The target is a putative YdaS/YdaT antitoxin of a toxin-antitoxin system from Giesbergeria.

Target sequence: MNPIPIEARRELAKKSGIGDDYLYQVLTRRKPASLELCINLERESQRAITCEDLRPDIDWAYLRGTAKATTTEQGAGHA

Starting nanobody, numbered sequentially rather than by an antibody scheme: QVQLQESGGGLVQPGGSLRLSCAASGRTSSDYPMSWFRQAPGKEREFVAVALWGGDRTFYADSVQGRFTVSRDDAKNTVYLQMNSLKPEDTAVYYCAITKDYGYYSDKYYWGQGTQVTVSS

Co-folded model of the target and the binder:
């Protein structure tokens, strides 16, 4: 996953109440994002960054209620 | 190797609207974020908005959120900034930028030449 431009990253970190360095490490996959952080980053980024971007290993479609009944594995591979 | 040309700036009354355009030429990709920045006289350049990968994902500085909308037309390699409810504090030279490289402490950008926006009664 590509990081976001540094000025947008700094604004998002401020809005999210986390360190800019920590956000960089999360976006570059150097540190895992907790599920709570995923939700907060999606909220504070106005959905520019999504839970699916941060944790593609989680079945977010099921959690959102948008999963298809039997066949939803696209892009949800393990890291 | 990427060239950017902004247009659409001008003089407008408070509460008015302008639409800025930035046409990209050279080697480009929808995978690179396209951003708007602005610089008022005597101030540092500041972030305004970004259209992330493919343009569906947008993020704004607090000072413009709800008033400005960034969008992109990948077929034309063009990013737009729709500016509504303009205020005198929006007066600045507006720059378009494409992220070339991401850095820990600074990014590298391709920059446009800038277009002047003046909001004055």
């Amino acid at each position: 996953m590509n990081p976001i431009p540094i000025e947008a990253r700094r604004e998002l970190a401020k809005k999210s109440g986390i360190g800019d360095d920590y956000l960089y490490q999360v976006l570059t996959r150097r540190k895992p994002a907790s599920l709570e952080l995923c939700i907060n980053l999606e909220r504070e980024s106005q959905r520019a960054i999504t839970c699916e971007d941060l944790r593609p290993d989680i079945d977010w479609a099921y959690l959102r209620g948008t999963a298809k009944a039997t066949t939803t594995e696209q892009g949800a591979g393990h890291a | 190797q990427v060239q950017l040309q902004e247009s659409g700036g001008g003089l407008v009354q408070p509460g008015g609207s302008l639409r800025l355009s930035c046409a990209a030429s050279g080697r480009t990709s929808s995978d690179y974020p396209m951003s708007w920045f602005r610089q008022a006289p005597g101030k540092e350049r500041e972030f305004v908005a970004v259209a992330l990968w493919g343009g569906d994902r947008t993020f704004y500085a607090d000072s413009v959120q709800g008033r400005f909308t960034v969008s992109r037309d990948d077929a034309k390699n063009t990013v737009y900034l729709q500016m509504n409810s303009l205020k005198p504090e929006d007066t600045a030279v507006y720059y378009c930028a494409i992220t070339k490289d991401y850095g820990y402490y600074s990014d590298k950008y391709y920059w446009g030449q800038g277009t002047q926006v003046t909001v004055s009664s």

All structures and effects on binding described here are computed, and none has been measured.

## Step 1

Is Tyr105Arg tolerated without loss of affinity?

Prediction: Yes, affinity is about unchanged. Tyr105, in the binder's CDR3 loop, only grazes target Ile6 and Arg10. Arginine gains a backbone hydrogen bond to Arg10, to no evident benefit. The starting design remains the current lead.

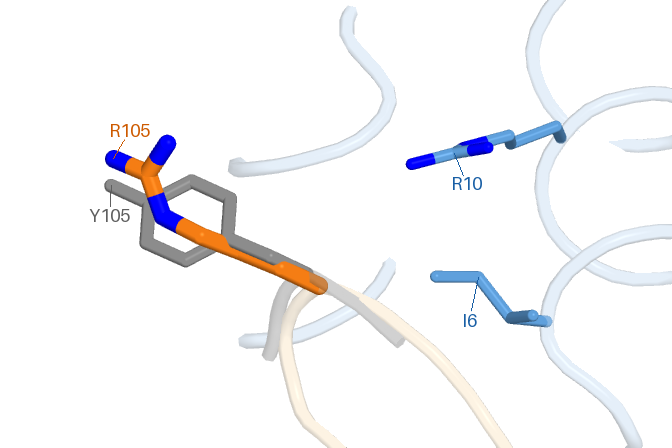
Tyr105Arg near target Ile6 and Arg10, with the old side chain gray, the new one orange and target residues blue. Throughout, dashed lines are the polar contacts of just the one model drawn; some don't hold up in repeat predictions, and the text doesn't count them.

## Step 2

Could Leu52Asn + Phe59Ser + Tyr102Phe cost the binder some of its grip on the target?

Prediction: Yes, the grip loosens sharply, and the edits are dropped. In CDR2, Leu52 rests against target Ile4 and Ala48, while Phe59 covers Ala8, Glu11, Leu12, Lys15 and Ser45. In CDR3, Tyr102 hydrogen-bonds to the backbone of target Pro3. The variant cannot be placed reliably on the target. Losing two hydrophobic side chains and a hydroxyl is a plausible cause, but their shares cannot be separated.

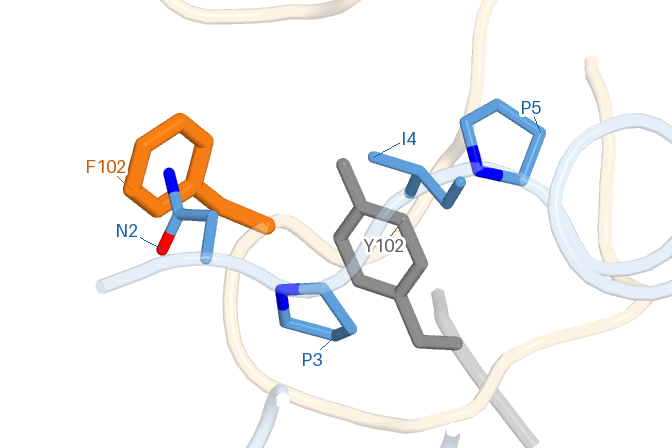
Tyr102Phe, overlaid on the earlier pose, beside target Asn2, Pro3, Ile4 and Pro5.

## Step 3

How does Asp107Gln + Tyr109His stack up against the current lead on binding?

Prediction: Ahead of it, so this variant becomes the current lead. In CDR3, Asp107 touches target Ile6 and hydrogen-bonds to its backbone. The longer glutamine keeps both contacts, adds a bond to the Ile4 backbone and lies against Pro5. His109 retains tyrosine's hydrogen bond to target Glu7 and also packs against it. Removing a negative charge near Glu7 may help, though the credit belongs to the pair.

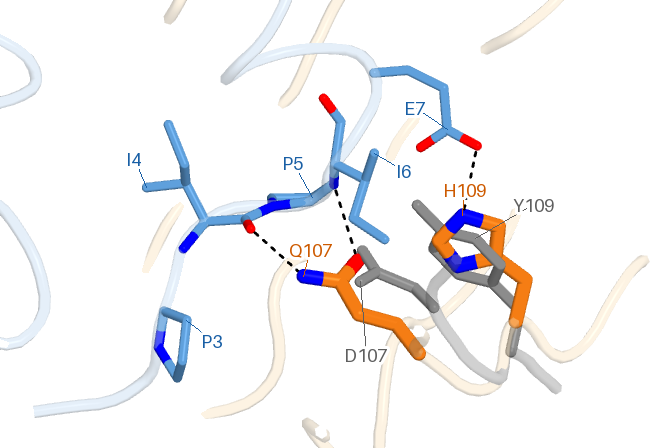
Asp107Gln + Tyr109His along target residues Pro3 to Glu7.

## Step 4

Is binding to the target enhanced by Pro33Ser + Tyr105Met + Ser106Asn?

Prediction: No, it is essentially unaltered, and the lead stays. In CDR1, Pro33 sits against target Pro5, and serine trades that contact for a hydrogen bond to the Pro3 backbone. Binder positions 105 and 106 skim the target before and after. Gains and losses elsewhere may roughly cancel.

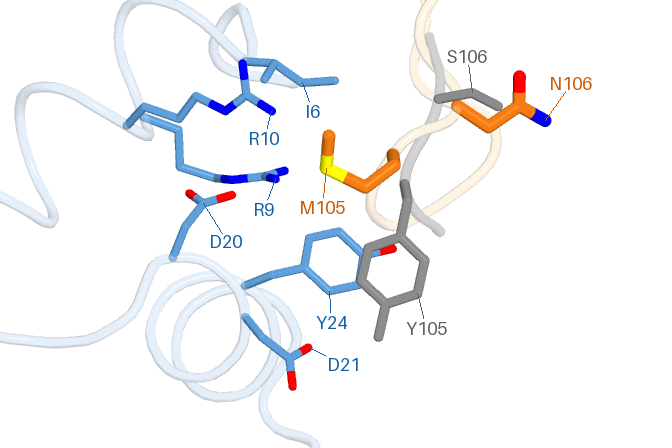
Tyr105Met + Ser106Asn near target Ile6, Arg9, Arg10, Asp20, Asp21 and Tyr24.

## Step 5

Can the binder take Asp31Gln without losing affinity?

Prediction: Yes, affinity holds about steady, and the lead is unchanged. Neither side chain at this CDR1 position makes lasting contact with the target, which probably explains why removing the charge matters little.

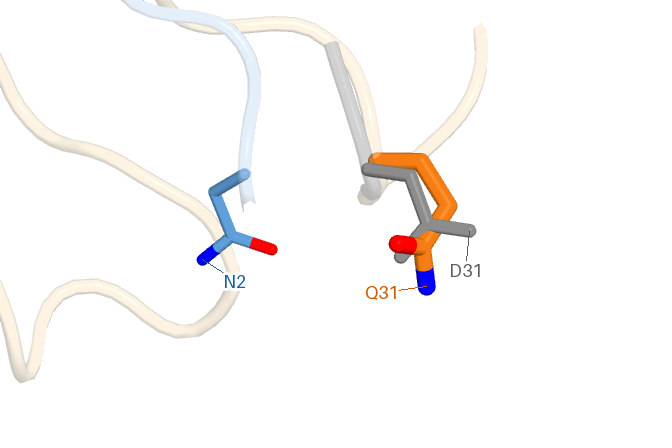
Asp31Gln with target Asn2.

## Step 6

Could Phe59Ile weaken the binder's grip?

Prediction: No, the grip tightens, and this variant is the new lead. Isoleucine keeps the ring's contacts with target Ala8 and Glu11, gives up Leu12, Lys15 and Ser45, and reaches Ala48. Binder Phe47 now meets target Glu11, and binder Thr99 and Tyr102 meet target Pro5. A compact, branched hydrophobe may let the surfaces settle together better, even though it touches fewer residues itself.

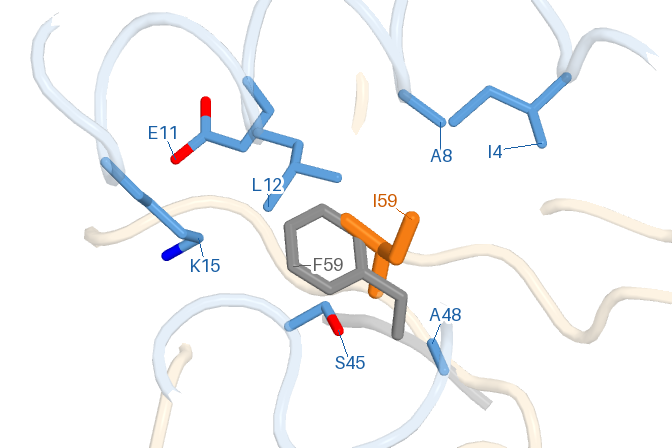
Phe59Ile among target Ile4, Ala8, Glu11, Leu12, Lys15, Ser45 and Ala48.

## Step 7

Where does Thr99Phe + Tyr102Phe stand against the current lead on binding?

Prediction: Far behind it, so both edits are discarded. Phe99 touches target Pro5 as threonine does, but Phe102 loses Pro5, keeping Pro3 and Ile4. Elsewhere in CDR3, Gly103 loses its hydrogen bond to target Arg9, and Gln107 and His109 lose theirs to target Glu7. Extra bulk at 99 may displace the loop, though the missing hydroxyl at 102 could also matter.

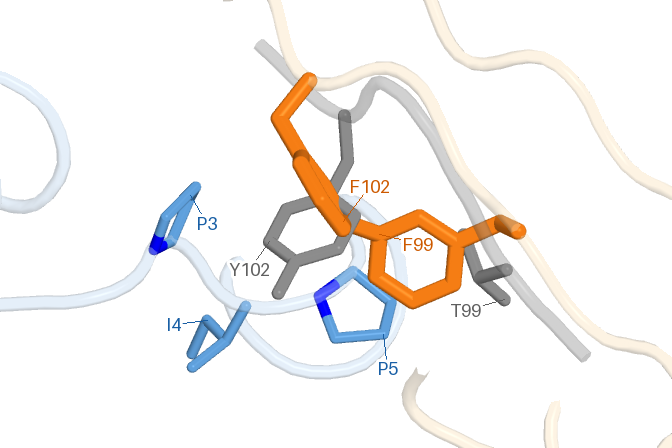
Thr99Phe + Tyr102Phe beside target Pro3, Ile4 and Pro5.

## Step 8

Does Arg57Leu enhance binding?

Prediction: No, binding is diminished, and arginine stays. From CDR2, Arg57 forms a salt bridge with target Asp53, lies against Ala48 and hydrogen-bonds to its backbone. Leucine touches Ser45 and Ala48 but can make neither polar interaction. Hydrophobic contact appears to be a poor substitute for a positive charge here.

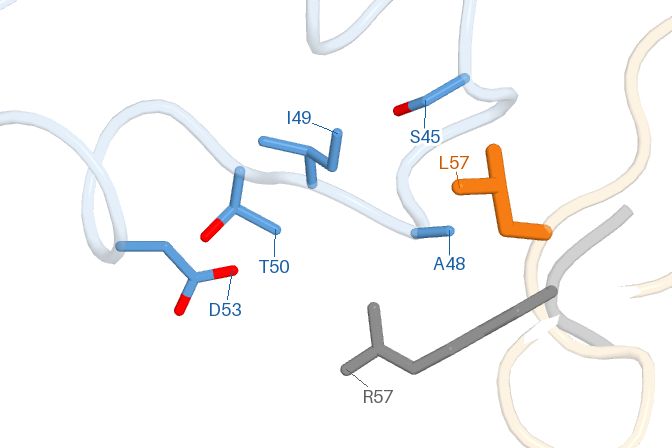
Arg57Leu near target Ser45, Ala48, Ile49, Thr50 and Asp53.

## Step 9

Is Tyr105Asp tolerated without loss of affinity?

Prediction: Yes, with affinity much as before, so the lead stands. Aspartate, like tyrosine, merely brushes target Ile6. Having now accepted both charges, this binder position seems to lie at the rim of the interface.

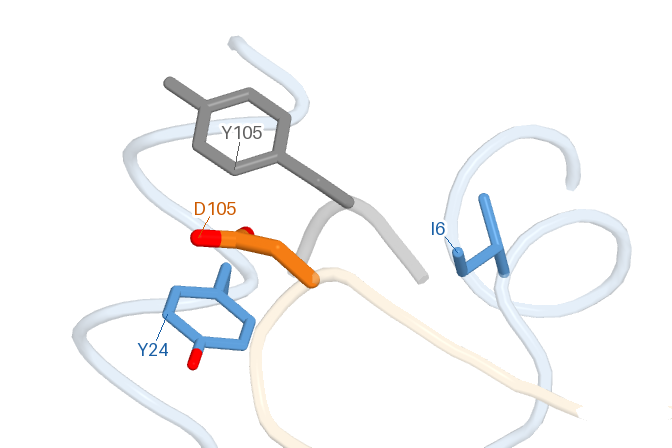
Tyr105Asp near target Ile6 and Tyr24.

## Step 10

Could Pro33Asn + Ser106Glu cost the binder some grip?

Prediction: Yes, the grip loosens, and the pair is set aside. Asn33 keeps proline's contact with target Pro5 and adds a hydrogen bond to the Pro3 backbone, while Glu106 loses serine's faint contact with target Ile6. However, binder Trp53 parts from target Met1 and Ile4, and binder Gly103 loses its bond to target Arg9. The new bond may come at the expense of the surrounding fit.

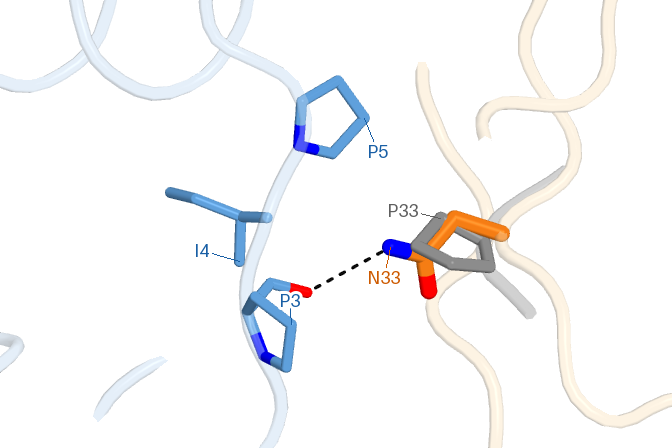
Pro33Asn beside target Pro3, Ile4 and Pro5.

## Step 11

How does Gly103Ser + Tyr104Ser + Ser106Lys compare with the current lead on binding?

Prediction: It falls behind and is not kept. In the lead, Gly103 and Tyr104 both hydrogen-bond through their backbones to target Arg9, and the tyrosine rests on Arg9, Asp21 and Tyr24. None of the three new residues holds a steady contact. This part of CDR3 seems to disengage, perhaps because it needs glycine's flexibility, a longer side chain at 104, or both.

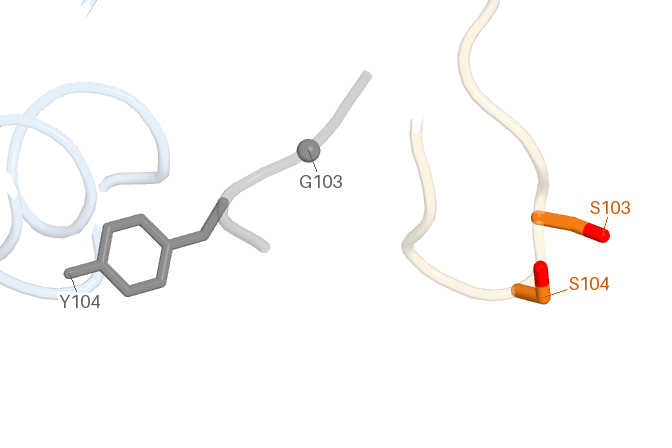
Gly103Ser + Tyr104Ser, with the old binder overlaid on the new pose and no target residue close enough to draw.

## Step 12

Is binding enhanced by Pro33Ser + Tyr104Gln?

Prediction: No, it is greatly diminished, and the lead stays. Ser33 moves from target Pro5 to Pro3, bonding to its backbone. Gln104 preserves the backbone bond to target Arg9 and the contact with Tyr24, and hydrogen-bonds to Asp21. Binder Phe47, Trp53 and Tyr102 each lose a contact while others gain some. These shifts do not readily explain so large a drop, especially as Pro33Ser was tolerated in step 4.

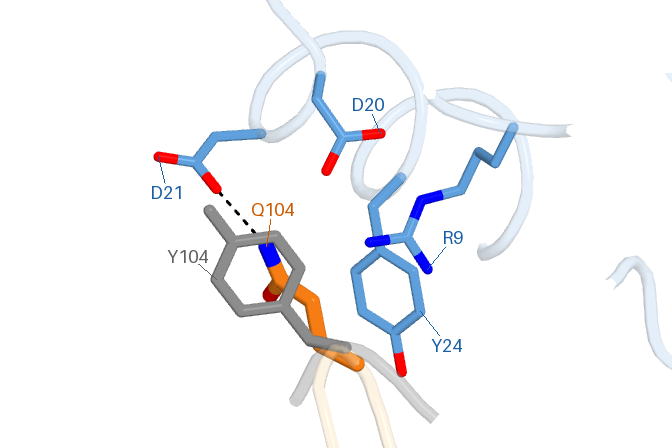
Tyr104Gln among target Arg9, Asp20, Asp21 and Tyr24.

## Step 13

Does affinity survive Ile59Arg + Tyr104Leu + Ser106Val?

Prediction: No, much of it is lost, and the edits are dropped. No dependable pose emerges, so the new contacts are unknown. Arginine puts a long, charged side chain where isoleucine meets target Ala8, Glu11 and Ala48, and leucine removes the ring lying on target Arg9, Asp21 and Tyr24. Disturbing both patches may be too much, and the role of Val106 is unresolved.

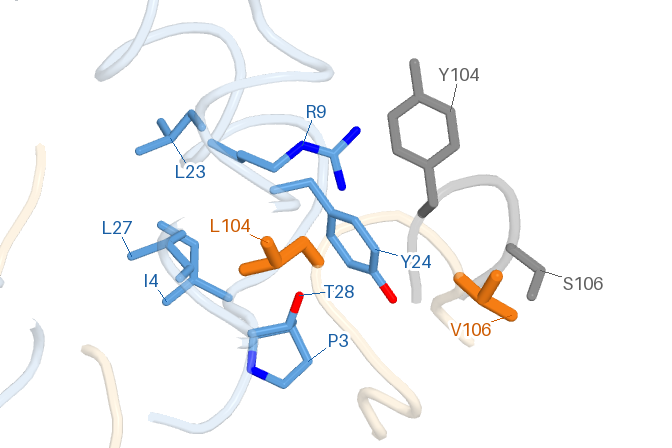
Tyr104Leu + Ser106Val, overlaid on the earlier pose, near target residues including Arg9, Leu23, Tyr24 and Leu27.

## Step 14

Could Thr58Tyr + Lys100Val + Tyr105Asp loosen the binder's grip?

Prediction: No, the grip tightens, and all three edits enter the current lead. Before and after, CDR2 position 58 only grazes target Ser45 and Ala48, CDR3 position 100 makes no steady contact, and position 105 brushes target Ile6. Binder Trp53 gains target Pro3, while binder Tyr104 stops packing against target Arg9. The contacts do not explain the gain. Since Tyr105Asp alone was neutral, the other edits or the combination probably matter, perhaps through loop shape or overall charge.

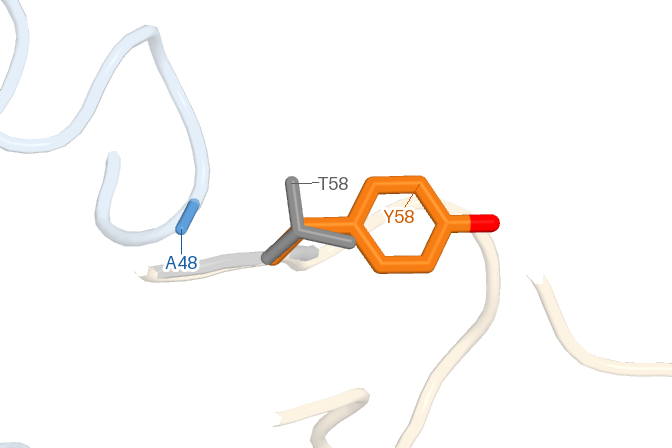
Thr58Tyr near target Ala48.

## Step 15

How does Thr28Ile + Tyr104Gln stack up against the current lead on binding?

Prediction: Roughly level, so neither edit is adopted. CDR1 position 28 has no steady target contact either way. Gln104 keeps the backbone bond to target Arg9 and the contact with Tyr24, and replaces packing on Asp21 with a hydrogen bond. Binder Asp105 now lies near that like-charged aspartate. Glutamine can apparently stand in for the ring here, suggesting that the drop in step 12 depends on its context.

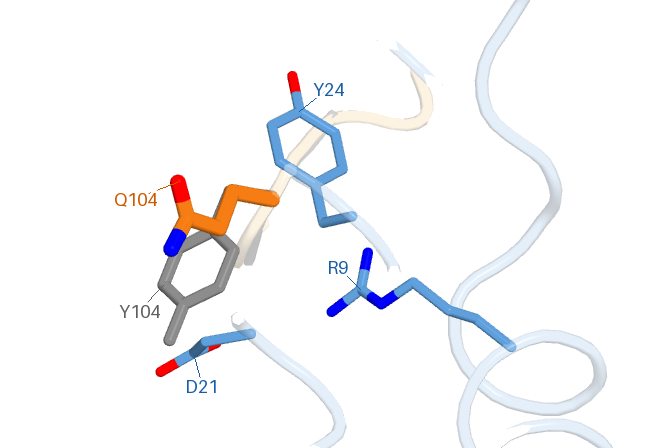
Tyr104Gln beside target Arg9, Asp21 and Tyr24.

## Step 16

Does Leu52Phe + Gly103Tyr + Asp105Phe enhance binding?

Prediction: No, binding is much diminished, and the lead stands. Phe52 adds target Pro5 to leucine's contact with Ile4, but binder Trp53 loses Ile4 and binder Tyr102 loses Pro5, which hints at crowding. Tyr103 forfeits glycine's backbone bond to target Arg9, as serine did in step 11. Phe105 still only skims target Ile6, making it the least likely cause.

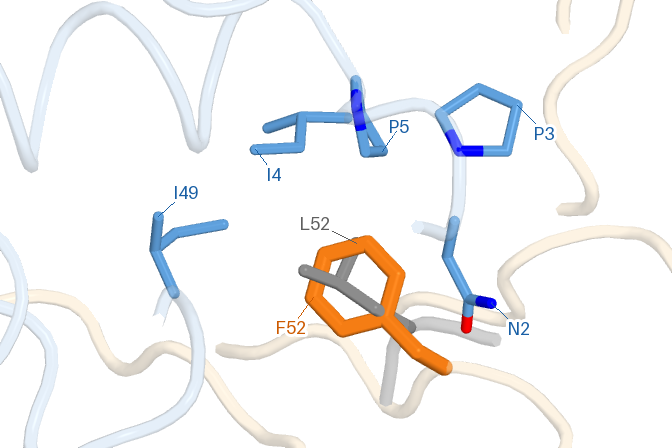
Leu52Phe among target Asn2, Pro3, Ile4, Pro5 and Ile49.

## Step 17

Is Pro33Ala + Arg57Tyr tolerated without loss of affinity?

Prediction: No, affinity falls steeply, and the pair is rejected. Ala33 still touches target Pro5, though binder Trp53 loses target Asn2 and Pro3. Tyr57 stays against target Ala48 but lacks arginine's hydrogen bond there and its salt bridge to Asp53. This echoes step 8, although losing the rigid proline may contribute.

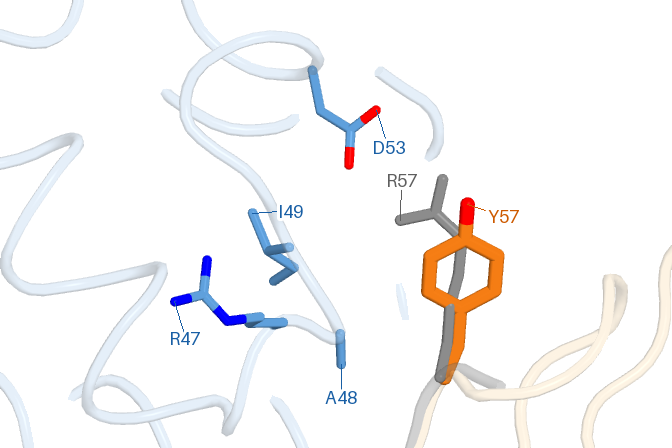
Arg57Tyr near target Arg47, Ala48, Ile49 and Asp53.

## Step 18

Could Asp31Thr + Tyr104Gln + Ser106Glu cost the binder some of its grip?

Prediction: No, the grip stays about as before, and the lead is unchanged. Binder position 31 still has no steady contact, and 106 only grazes target Ile6. Gln104 again bonds to target Arg9 and Asp21 and rests on Tyr24. The tolerance of Glu106 here points toward Pro33Asn as the likelier problem in step 10, though the leads differ.

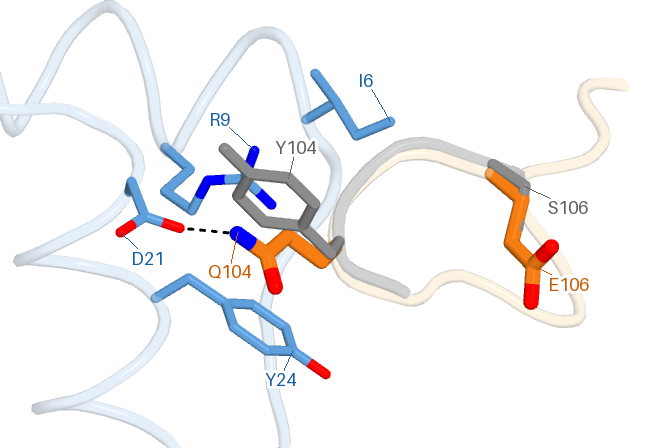
Tyr104Gln + Ser106Glu near target Ile6, Arg9, Asp21 and Tyr24.

## What the predictions favor

The best design comes from step 14 and carries Thr58Tyr + Phe59Ile + Lys100Val + Tyr105Asp + Asp107Gln + Tyr109His. It is predicted to bind far better than the start, with a confidently modelled interface.

Final sequence: QVQLQESGGGLVQPGGSLRLSCAASGRTSSDYPMSWFRQAPGKEREFVAVALWGGDRYIYADSVQGRFTVSRDDAKNTVYLQMNSLKPEDTAVYYCAITVDYGYDSQKHYWGQGTQVTVSS

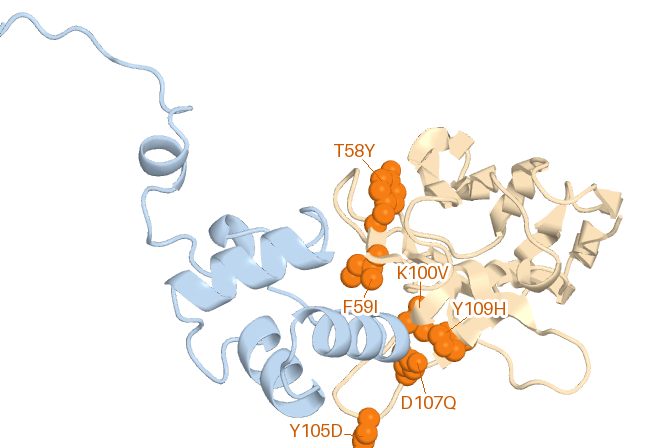
The final complex, with the target pale blue, the binder pale orange and side chains that differ from the start as orange spheres.

The predictions favor close packing around the target's Asn2 to Pro5 loop, supplied by binder Pro33, Leu52, Trp53, Thr99 and Tyr102. On the helix that follows, they favor the polar pair Gln107 and His109 at target Ile6 and Glu7, and a compact hydrophobe, Ile59, between target Ala8 and Ala48. Binder Arg57 provides the positive charge for target Asp53 and a hydrogen bond to the Ala48 backbone. Glycine at binder position 103 preserves a backbone bond to target Arg9, while 104 needs to reach target Asp21 and Tyr24, as tyrosine does and glutamine can in some contexts.

The untested framework also contributes, with binder Phe37 and Phe47 against target Glu7 and binder Tyr60, Asp62 and Gln65 bonding to target Lys15. Binder positions 28, 31, 105 and 106 appear permissive.

The predictions argue most directly against removing Arg57. On the weaker evidence of combined edits, they also discourage replacing Pro33, Tyr102 or Gly103, adding aromatic bulk at 52 or 99, and putting serine or arginine at 59.